A tryptophan on a target helix was the most distinctive residue of the site, lying amid nonpolar side chains with charged residues farther out. The target was a condensin complex subunit 1 C-terminal domain-containing protein from Mesangiospermae, or possibly one domain of it.

Target sequence: MLFLIVFLGFLQDSEKSAVHAIMGMLSSSIKAWHCAAAELIGRLIINPDNESFLVPVISQIYRRLVDLLSVPAFDAQAAAVSALYNVSEVNMDCRLKLASERWAVDRLLKIVKAPHPVSEVCRKAAVILESLVSEPQNRMHLLVHENNFAEILTSEG

Starting minibinder, 63 residues: RRERRRLFELAREVARPMRALARRFGREGGEDAREVYKAAERVLDLAEDFIEEYEEEEEEDDD

Predicted complex (target, then binder):
């Protein structure tokens, strides 16, 4: 008889504290802290095994990352785009939640439409938007942006 | 002053969980885990630097 030890999806107290600490750093007034926290989030989410660690607060994470897209700090914008790029590649649920996040598509579109001094930021933002559009369930969320998507998708060469 | 105190308390709250996170992923030994370890170490270093700077200022200024 083979017993599988099922590791029930509970978070250790230190792991819950790590999530709260990262969220605090994302919203702090210190620029270097924004970038480090966004990079750490991006590295954690690359491996889907870390999903249970982040899932309880993923909407708060998205909100903070989307807020960083609009701050006047190009390094913070670049870190947020990189983290969102990694998150959008994880699975369908991540893409659905990102498309539903208030201002996410609007702010990504602004980044795609304007030159950005940090390299690859515009390209990554465009790839994020293409991955969101590729999900059939996202199309209802994206209809409000139809004209902007038509311009970007037809001009992507 | 109150904003710096709040940042100091945040940094203290960050240090312990980031140390635990770095220890966990430092043991796992994959490429993804190593990158998490490095990112967690960077966060920890920033928090510890702030704590040291803040505590030195408190000793000198003595508010």
């Amino acid at each position: 008889m083979l017993f599988l030890i099922v590791f029930l999806g509970f978070l250790q107290d230190s792991e819950k504290s790590a999530v709260h600490a990262i969220m605090g750093m994302l919203s702090s007034s210190i620029k270097a802290w924004h970038c480090a926290a966004a990079e750490l989030i991006g590295r954690l989410i690359i491996n889907p095994d870390n999903e249970s660690f982040l899932v309880p607060v993923i909407s708060q994470i998205y909100r903070r990352l989307v807020d960083l897209l609009s701050v006047p700090a190009f390094d913070a914008q670049a870190a947020a785009v990189s983290a969102l790029y990694n998150v959008s590649e994880v699975n369908m649920d991540c893409r659905l939640k990102l498309a539903s996040e208030r201002w996410a598509v609007d702010r990504l579109l602004k980044i795609v439409k304007a030159p950005h001094p940090v390299s690859e930021v515009c390209r990554k933002a465009a790839v994020i938007l293409e991955s969101l559009v590729s999900e059939p369930q996202n199309r209802m969320h994206l209809l409000v942006h139809e004209n902007n998507f038509a311009e970007i998708l037809t001009s992507e060469g | 002053r109150r904003e710096r105190r709040r940042l100091f308390e945040l940094a203290r709250e960050v240090a312990r969980p980031m140390r635990a996170l770095a220890r966990r992923f430092g043991r796992e030994g994959g490429e993804d885990a190593r990158e998490v370890y490095k990112a967690a170490e960077r966060v920890l270093d920033l928090a510890e630097d702030f704590i040291e700077e803040y505590e030195e200022e408190e000793e000198e200024d003595d508010d």

The binder laid two helices across the site, surrounding target Trp33 with Leu7, Leu10 and Ala11 from the first and Leu46 and Phe50 from the second. All structures and outcomes were computed, and none was checked by experiment. Each variant was made from and compared with the best design so far, called the parent sequence.

## Variant 1: positions 10 and 13

In the binder's first helix, Leu10 was mutated to Phe and Glu13 to Gln. Leu10 had rested against target Gly24, Met25 and Trp33, while Glu13 only grazed target Ala21. Computed binding went down sharply, and no reliable complex was modelled. A rigid ring may have fitted poorly so close to the target helix, although the mutations were not tested separately.

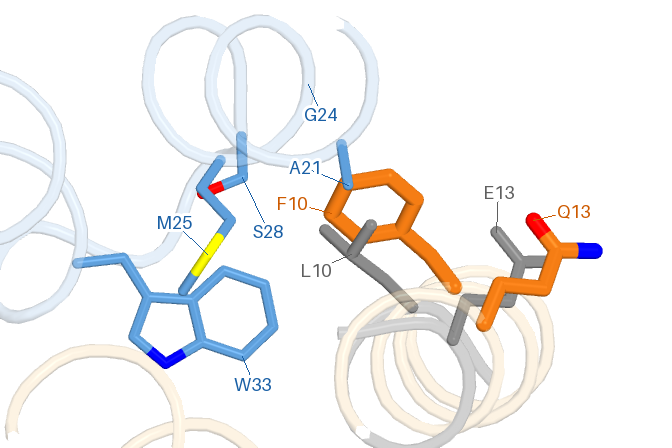
Leu10 to Phe and Glu13 to Gln, with old side chains in gray, new ones in orange, and target residues including Ala21, Met25 and Trp33 in blue. Here and below, any dashes link polar atoms that lie close in one sampled model; the discussion ignores those that don't recur across predictions.

## Variant 2: positions 7 and 39

Leu7 to Phe altered a contact with target Ile30 and Trp33, and Ala39 to Val enlarged a second-helix residue facing target Leu40. The variant ranked far worse and could not be placed on the target with confidence. Crowding near the tryptophan or valine's weaker preference for helices could have been responsible.

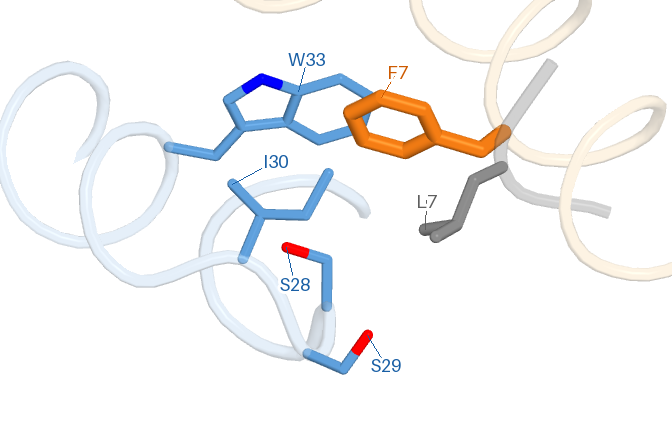
Leu7 to Phe, overlaid on the parent's pose, beside target Ser29, Ile30 and Trp33.

## Variant 3: positions 7 and 14

Binder Leu7, next to target Ile30 and Trp33, was changed to Tyr, and Val14, which covered target Ala21 and Met25, to Glu. Predicted binding was greatly reduced, with no dependable bound structure. Burying a carboxylate against nonpolar groups is usually costly, which made the glutamate a plausible cause, but the tyrosine may also have contributed.

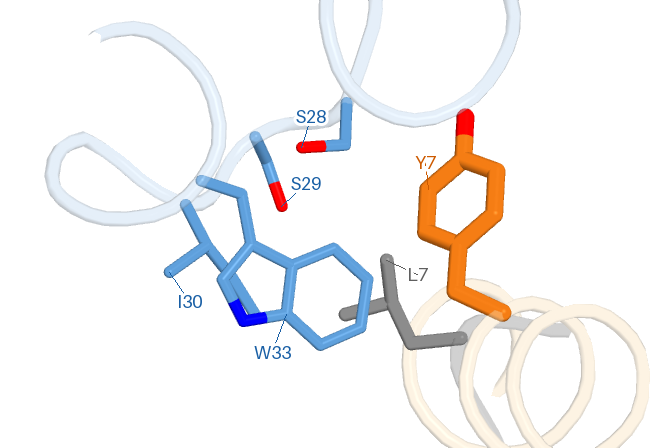
Leu7 to Tyr, superimposed on the parent's pose, near target Ser28, Ile30 and Trp33.

## Variant 4: positions 13, 24 and 50

This variant combined Glu13 to Gln, Arg24 to Asn and Phe50 to Glu. Glu13 had brushed target Ala21, Arg24 had formed a salt bridge with target Glu15, and Phe50 had lain against target Ile30 and Trp33. It was a much poorer predicted binder, and its placement was uncertain. Giving up a charge pair and an aromatic contact together probably weakened separate parts of the interface.

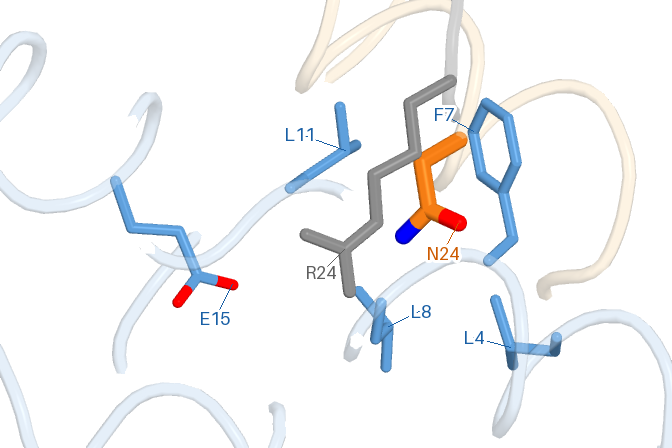
Arg24 to Asn, shown with target Leu8, Leu11 and Glu15.

## Variant 5: positions 10, 17 and 25

The first helix received Leu10 to Ile, Pro17 to Gly and Phe25 to Ala. Leu10 had touched target Gly24, Met25 and Trp33, Pro17 had met target Ala18, and Phe25 had no lasting partner. Computed binding fell steeply, leaving no credible pose. Glycine's flexibility and the loss of a large side chain may have loosened the helix pair.

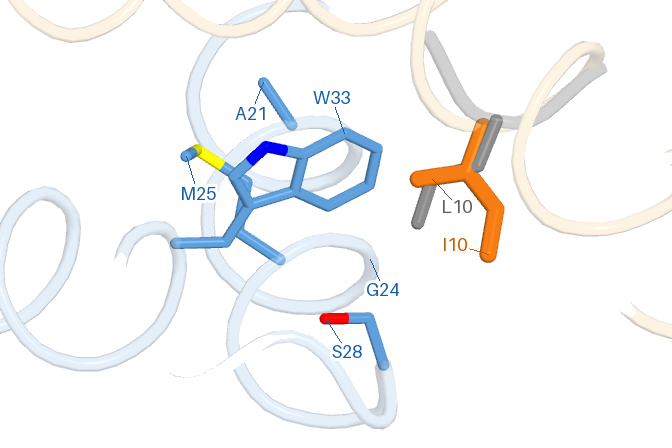
Leu10 to Ile among target Gly24, Met25 and Trp33.

## Variant 6: positions 10 and 39

Leu10 to Ile, facing target Gly24, Met25 and Trp33, was paired with Ala39 to Tyr, facing target Leu40. Predicted binding was essentially unchanged, and the parent sequence was retained. Ile10 kept the leucine's partners, and Tyr39 reached target Glu39, Leu40 and Arg43. This suggested that the isoleucine was not the main problem in variant 5, and that size alone at position 39 did not explain variant 2.

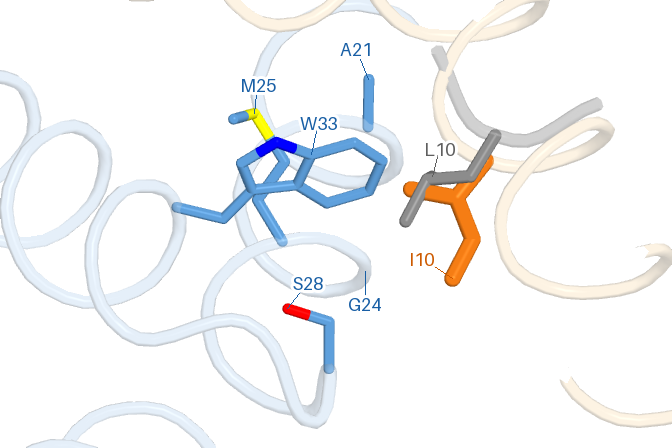
Leu10 to Ile, with target Ala21, Gly24, Met25 and Trp33.

## Variant 7: positions 10, 32 and 42

The mutations were Leu10 to Tyr, Asp32 to Asn and Arg42 to Tyr. Leu10 had sat on target Gly24, Met25 and Trp33, Asp32 had made no consistent contact, and Arg42 had paired with target Glu39. The set was expected to hurt badly and gave no trustworthy complex. As in variant 1, a ring at position 10 was suspect, here alongside the removal of a salt bridge.

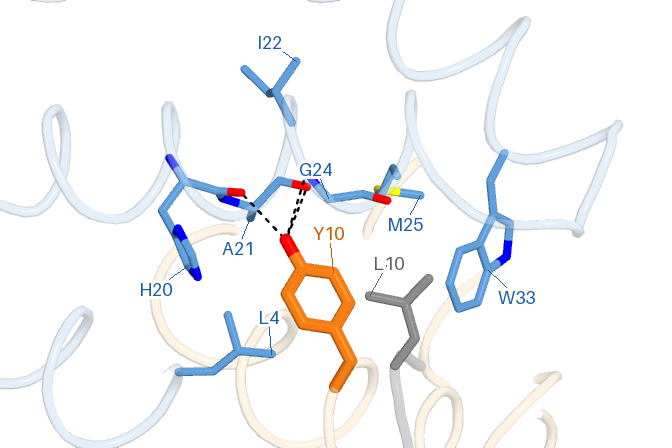
Leu10 to Tyr near target Ala21, Gly24, Met25 and Trp33.

## Variant 8: positions 25, 32 and 34

Phe25 to Tyr, Asp32 to Tyr and Arg34 to Asp all replaced binder residues that lacked a stable contact with the target. The variant ranked better and became the parent sequence.

Tyr32, in the second helix, lay against target Arg43, Ile46 and Asn47 and hydrogen-bonded to the backbone of that arginine. Tyr25 lightly touched target Asn47 and Asn50, while Asp34 stayed out of the interface. Tyr32 seemed the likeliest contributor, since tyrosine offers both a broad packing face and a polar tip, but no variant isolated it.

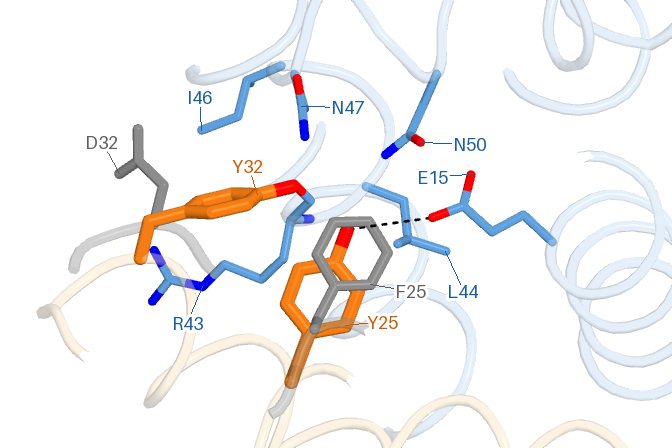
Asp32 to Tyr and Phe25 to Tyr, with target Arg43, Ile46, Asn47 and Asn50.

## Variant 9: positions 13, 39 and 42

Glu13 to Asp shortened a side chain that skimmed target Ala21, and Ala39 to Val added a branch against target Glu39 and Leu40. Arg42 to Gln replaced a residue that touched target Ala36 and formed a salt bridge with target Glu39. Predicted binding dropped greatly, and no convincing pose emerged. Valine at 39 and loss of Arg42 had each appeared in an earlier setback, so either could have mattered.

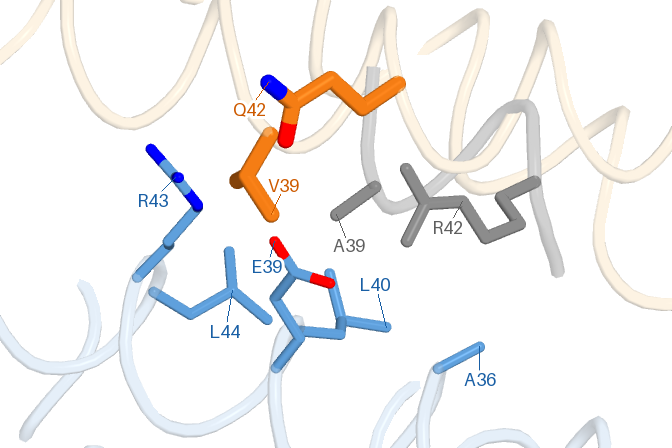
Ala39 to Val and Arg42 to Gln opposite target Ala36, Glu39 and Leu40.

## Variant 10: positions 10, 32 and 46

Leu10 to Phe was combined with Tyr32 to Leu and Leu46 to Met. Both leucines had bordered target Trp33, and Tyr32 had engaged target Arg43, Ile46 and Asn47. The result was a far poorer predicted binder without a well-defined complex. Leucine could not supply the tyrosine's hydrogen bond, and the ring at position 10 may again have been hard to accommodate.

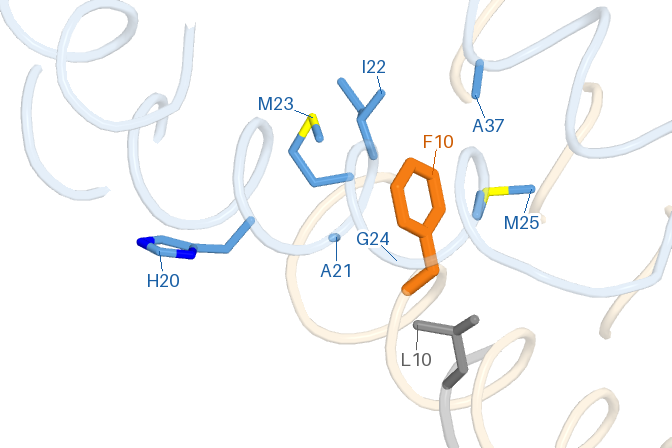
Leu10 to Phe, laid over the parent's pose, with target Ala21, Gly24 and Met25.

## Variant 11: positions 7 and 50

Leu7 to Ile and Phe50 to Lys changed binder residues that each contacted target Ile30 and Trp33. The variant ranked about level with the parent sequence and was not adopted. Ile7 kept only target Ile30, whereas Lys50 retained the phenylalanine's partners, presumably through its long hydrocarbon stem. Elsewhere, Tyr32 gained hydrogen bonds to the backbone of target Leu44 and Asn47, and Arg42 left target Ala36. A ring at position 50 thus appeared dispensable.

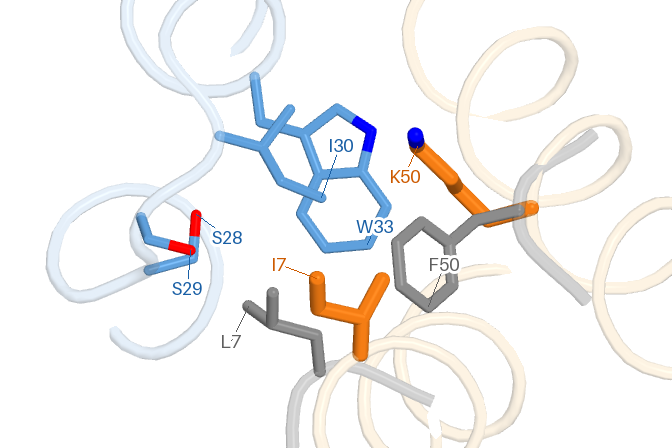
Leu7 to Ile and Phe50 to Lys around target Ile30 and Trp33.

## Variant 12: positions 3 and 40

Binder Glu3, hydrogen-bonded to target Ser29, was mutated to Ser, and Ala40, in marginal contact with target Leu40, to Met. Computed binding went down by a wide margin. Ser3 lost the hydrogen bond, while Met40 settled against target Leu40 and Val36 reached target Leu44. Tyr32 no longer packed against target Arg43, nor Arg42 against target Ala36. The methionine may have shifted the second helix, though the missing hydrogen bond could also have counted.

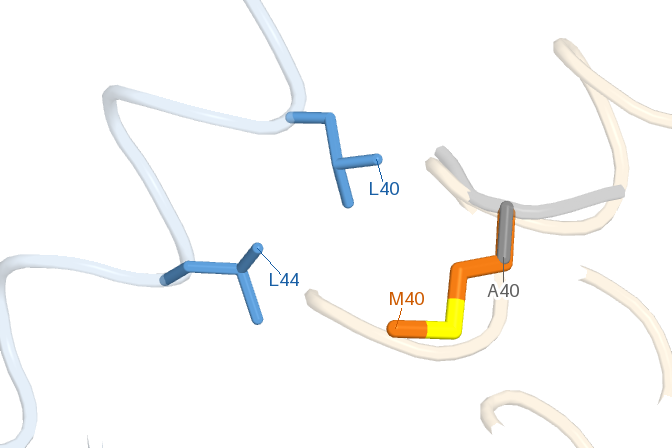
Ala40 to Met beside target Leu40 and Leu44.

## Variant 13: positions 7 and 24

Leu7 to Tyr changed the contact with target Ile30 and Trp33, and Arg24 to Gln neutralized the partner of target Glu15. This pair ranked far worse, and the bound arrangement was unresolved. The result fitted earlier losses with a ring at position 7 or without Arg24, but did not distinguish between them.

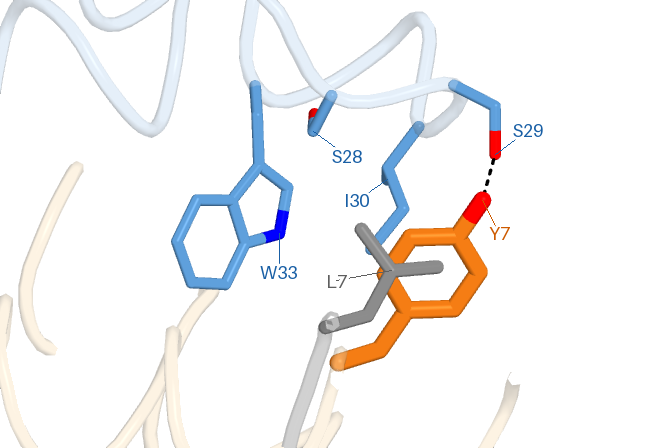
Leu7 to Tyr next to target Ser29, Ile30 and Trp33.

## Variant 14: positions 17 and 58

Pro17 to Ala replaced a first-helix residue lying on target Ser17 and Ala18, and Glu58 to Met changed a second-helix residue outside the interface. Predicted binding was improved, and both mutations were carried forward.

Ala17 touched only target Ser17, and Met58 found no regular partner. Glu13 gained packing with target Ala21, while Arg42 parted from target Ala36 and Leu46 from target Ala32. These contacts did not explain the gain. Alanine may have made the helix more regular by restoring the backbone hydrogen-bond donor that proline lacks, but it was not tested alone.

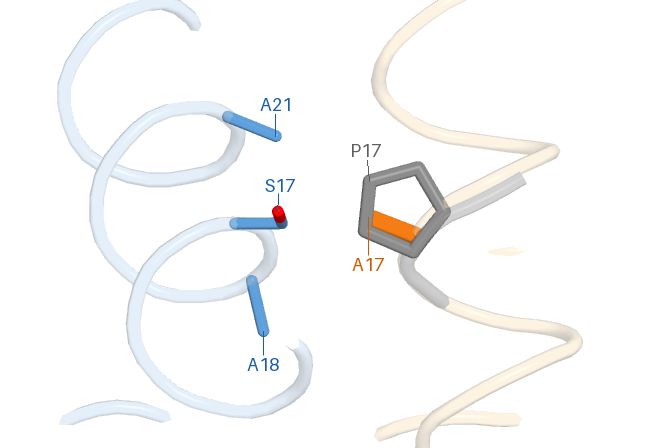
Pro17 to Ala with target Ser17, Ala18 and Ala21.

## Variant 15: positions 43 and 44

In the binder's second helix, Val43 and Leu44 were each mutated to Ala. Val43 had contacted target Met25, Ala36 and Leu40, whereas binder Leu44 had no persistent contact. Computed binding went up, making this the new parent sequence.

Ala43 retained only target Met25, but Tyr25 now leaned on target Leu44 and hydrogen-bonded to target Asn50. Binder Leu7, Glu13 and Leu21 lost their packing with target Trp33, Ala21 and Leu40, respectively. Smaller, helix-favoring side chains may have let the binder reseat itself, though the share of each mutation was unknown.

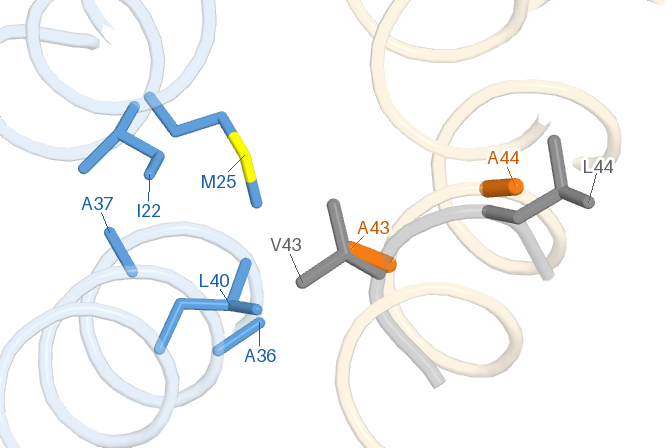
Val43 to Ala and Leu44 to Ala, with target Met25, Ala36 and Leu40.

## Variant 16: positions 9 and 14

Glu9 to Leu changed a binder residue with no regular target partner, and Val14 to Ile extended one resting on target Ala21 and Met25. Predicted binding stayed about the same, so neither was kept. Leu9 remained unengaged, and Ile14 added target Trp33 to the valine's contacts. Position 14 apparently had room for another carbon, without clear benefit.

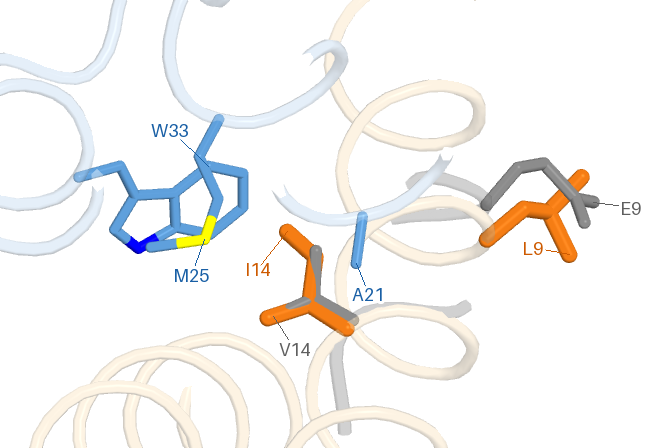
Val14 to Ile and Glu9 to Leu, with target Ala21, Met25 and Trp33.

## Variant 17: positions 11, 13 and 46

This variant carried Ala11 to Phe, Glu13 to Asp and Leu46 to Met. Ala11 had faced target Trp33, Glu13 had hydrogen-bonded to target His20, and Leu46 had covered target Ala32 and Trp33. Predicted binding was severely reduced, with no secure placement. A ring in the space of a methyl group may have collided with the tryptophan, although the other mutations had also featured in earlier losses.

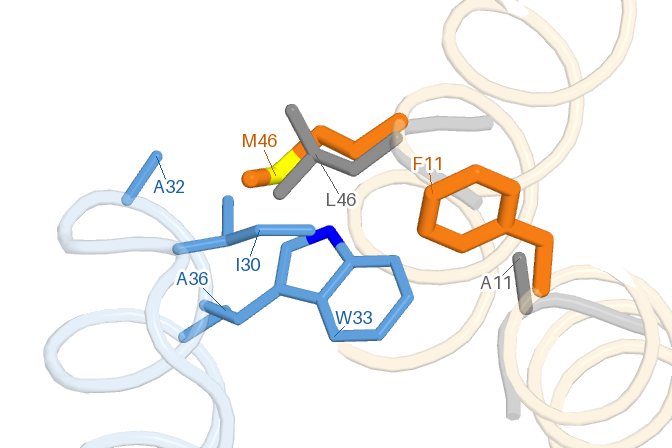
Leu46 to Met and Ala11 to Phe near target Ile30, Ala32 and Trp33.

## Variant 18: positions 36 and 40

Binder Val36, which lay against target Arg43, was changed to Tyr, and Ala40, which just reached target Leu40, to Val. The variant ranked much worse. Tyr36 met target Leu44 instead, and Val40 still made only slight contact. Leu21 and Tyr25 lost target Leu44, and Tyr32 lost its hydrogen bond to the backbone of target Arg43. Despite gains elsewhere, such as Leu7 returning to target Trp33, the new ring may have displaced better-placed neighbors.

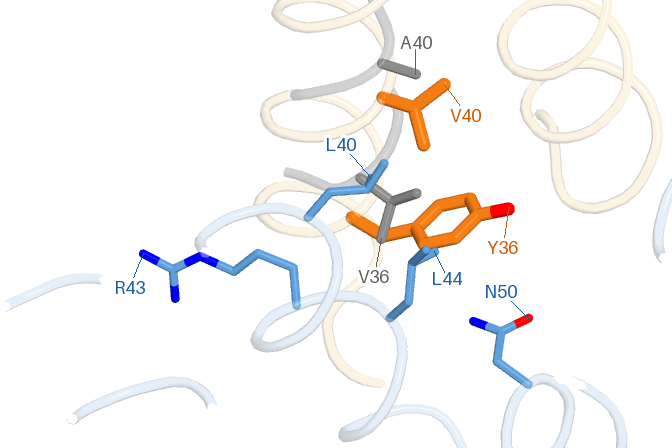
Val36 to Tyr and Ala40 to Val, with target Leu40, Arg43 and Leu44.

## The final design

Variant 15 was the best overall and a far better predicted binder than the start. It carried Pro17 to Ala, Phe25 to Tyr, Asp32 to Tyr, Arg34 to Asp, Val43 to Ala, Leu44 to Ala and Glu58 to Met.

Final sequence: RRERRRLFELAREVARAMRALARRYGREGGEYADEVYKAAERAADLAEDFIEEYEEEMEEDDD

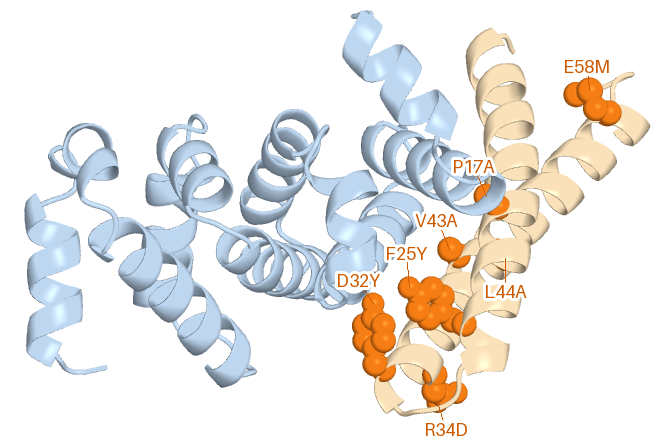
The final complex, with the target in pale blue, the binder in pale orange and side chains that differ from the start as orange spheres.

## What the predictions favored

Over target Ala21, Met25, Ile30 and Trp33, the predictions favored aliphatic binder residues: Leu or Ile at 7 and 10, Ala at 11, Val or Ile at 14, and Leu at 46. Position 50 accepted Phe or Lys. Along target Arg43 to Asn50, they favored Tyr at 25 and 32, which combined packing with hydrogen bonds. Between these regions, small side chains suited the binder, with Ala at 17, 39, 40 and 43 and Val at 36, although 39 also tolerated Tyr. Polar pairs completed the confidently modelled interface, joining binder Arg24 to target Glu15, binder Glu13 to target His20, and binder Glu35 to target Arg43.

The predictions disfavored variants with aromatic rings at binder positions 7, 10, 11 or 36, Glu at 14 or 50, Gly at 17, Val at 39, larger residues at 40, or replacement of Arg24 or Arg42. Because every variant carried several mutations, these preferences were inferences from combinations. Added contact did not reliably raise predicted binding, and the best design paired small side chains in the middle of the interface with tyrosines at its edge.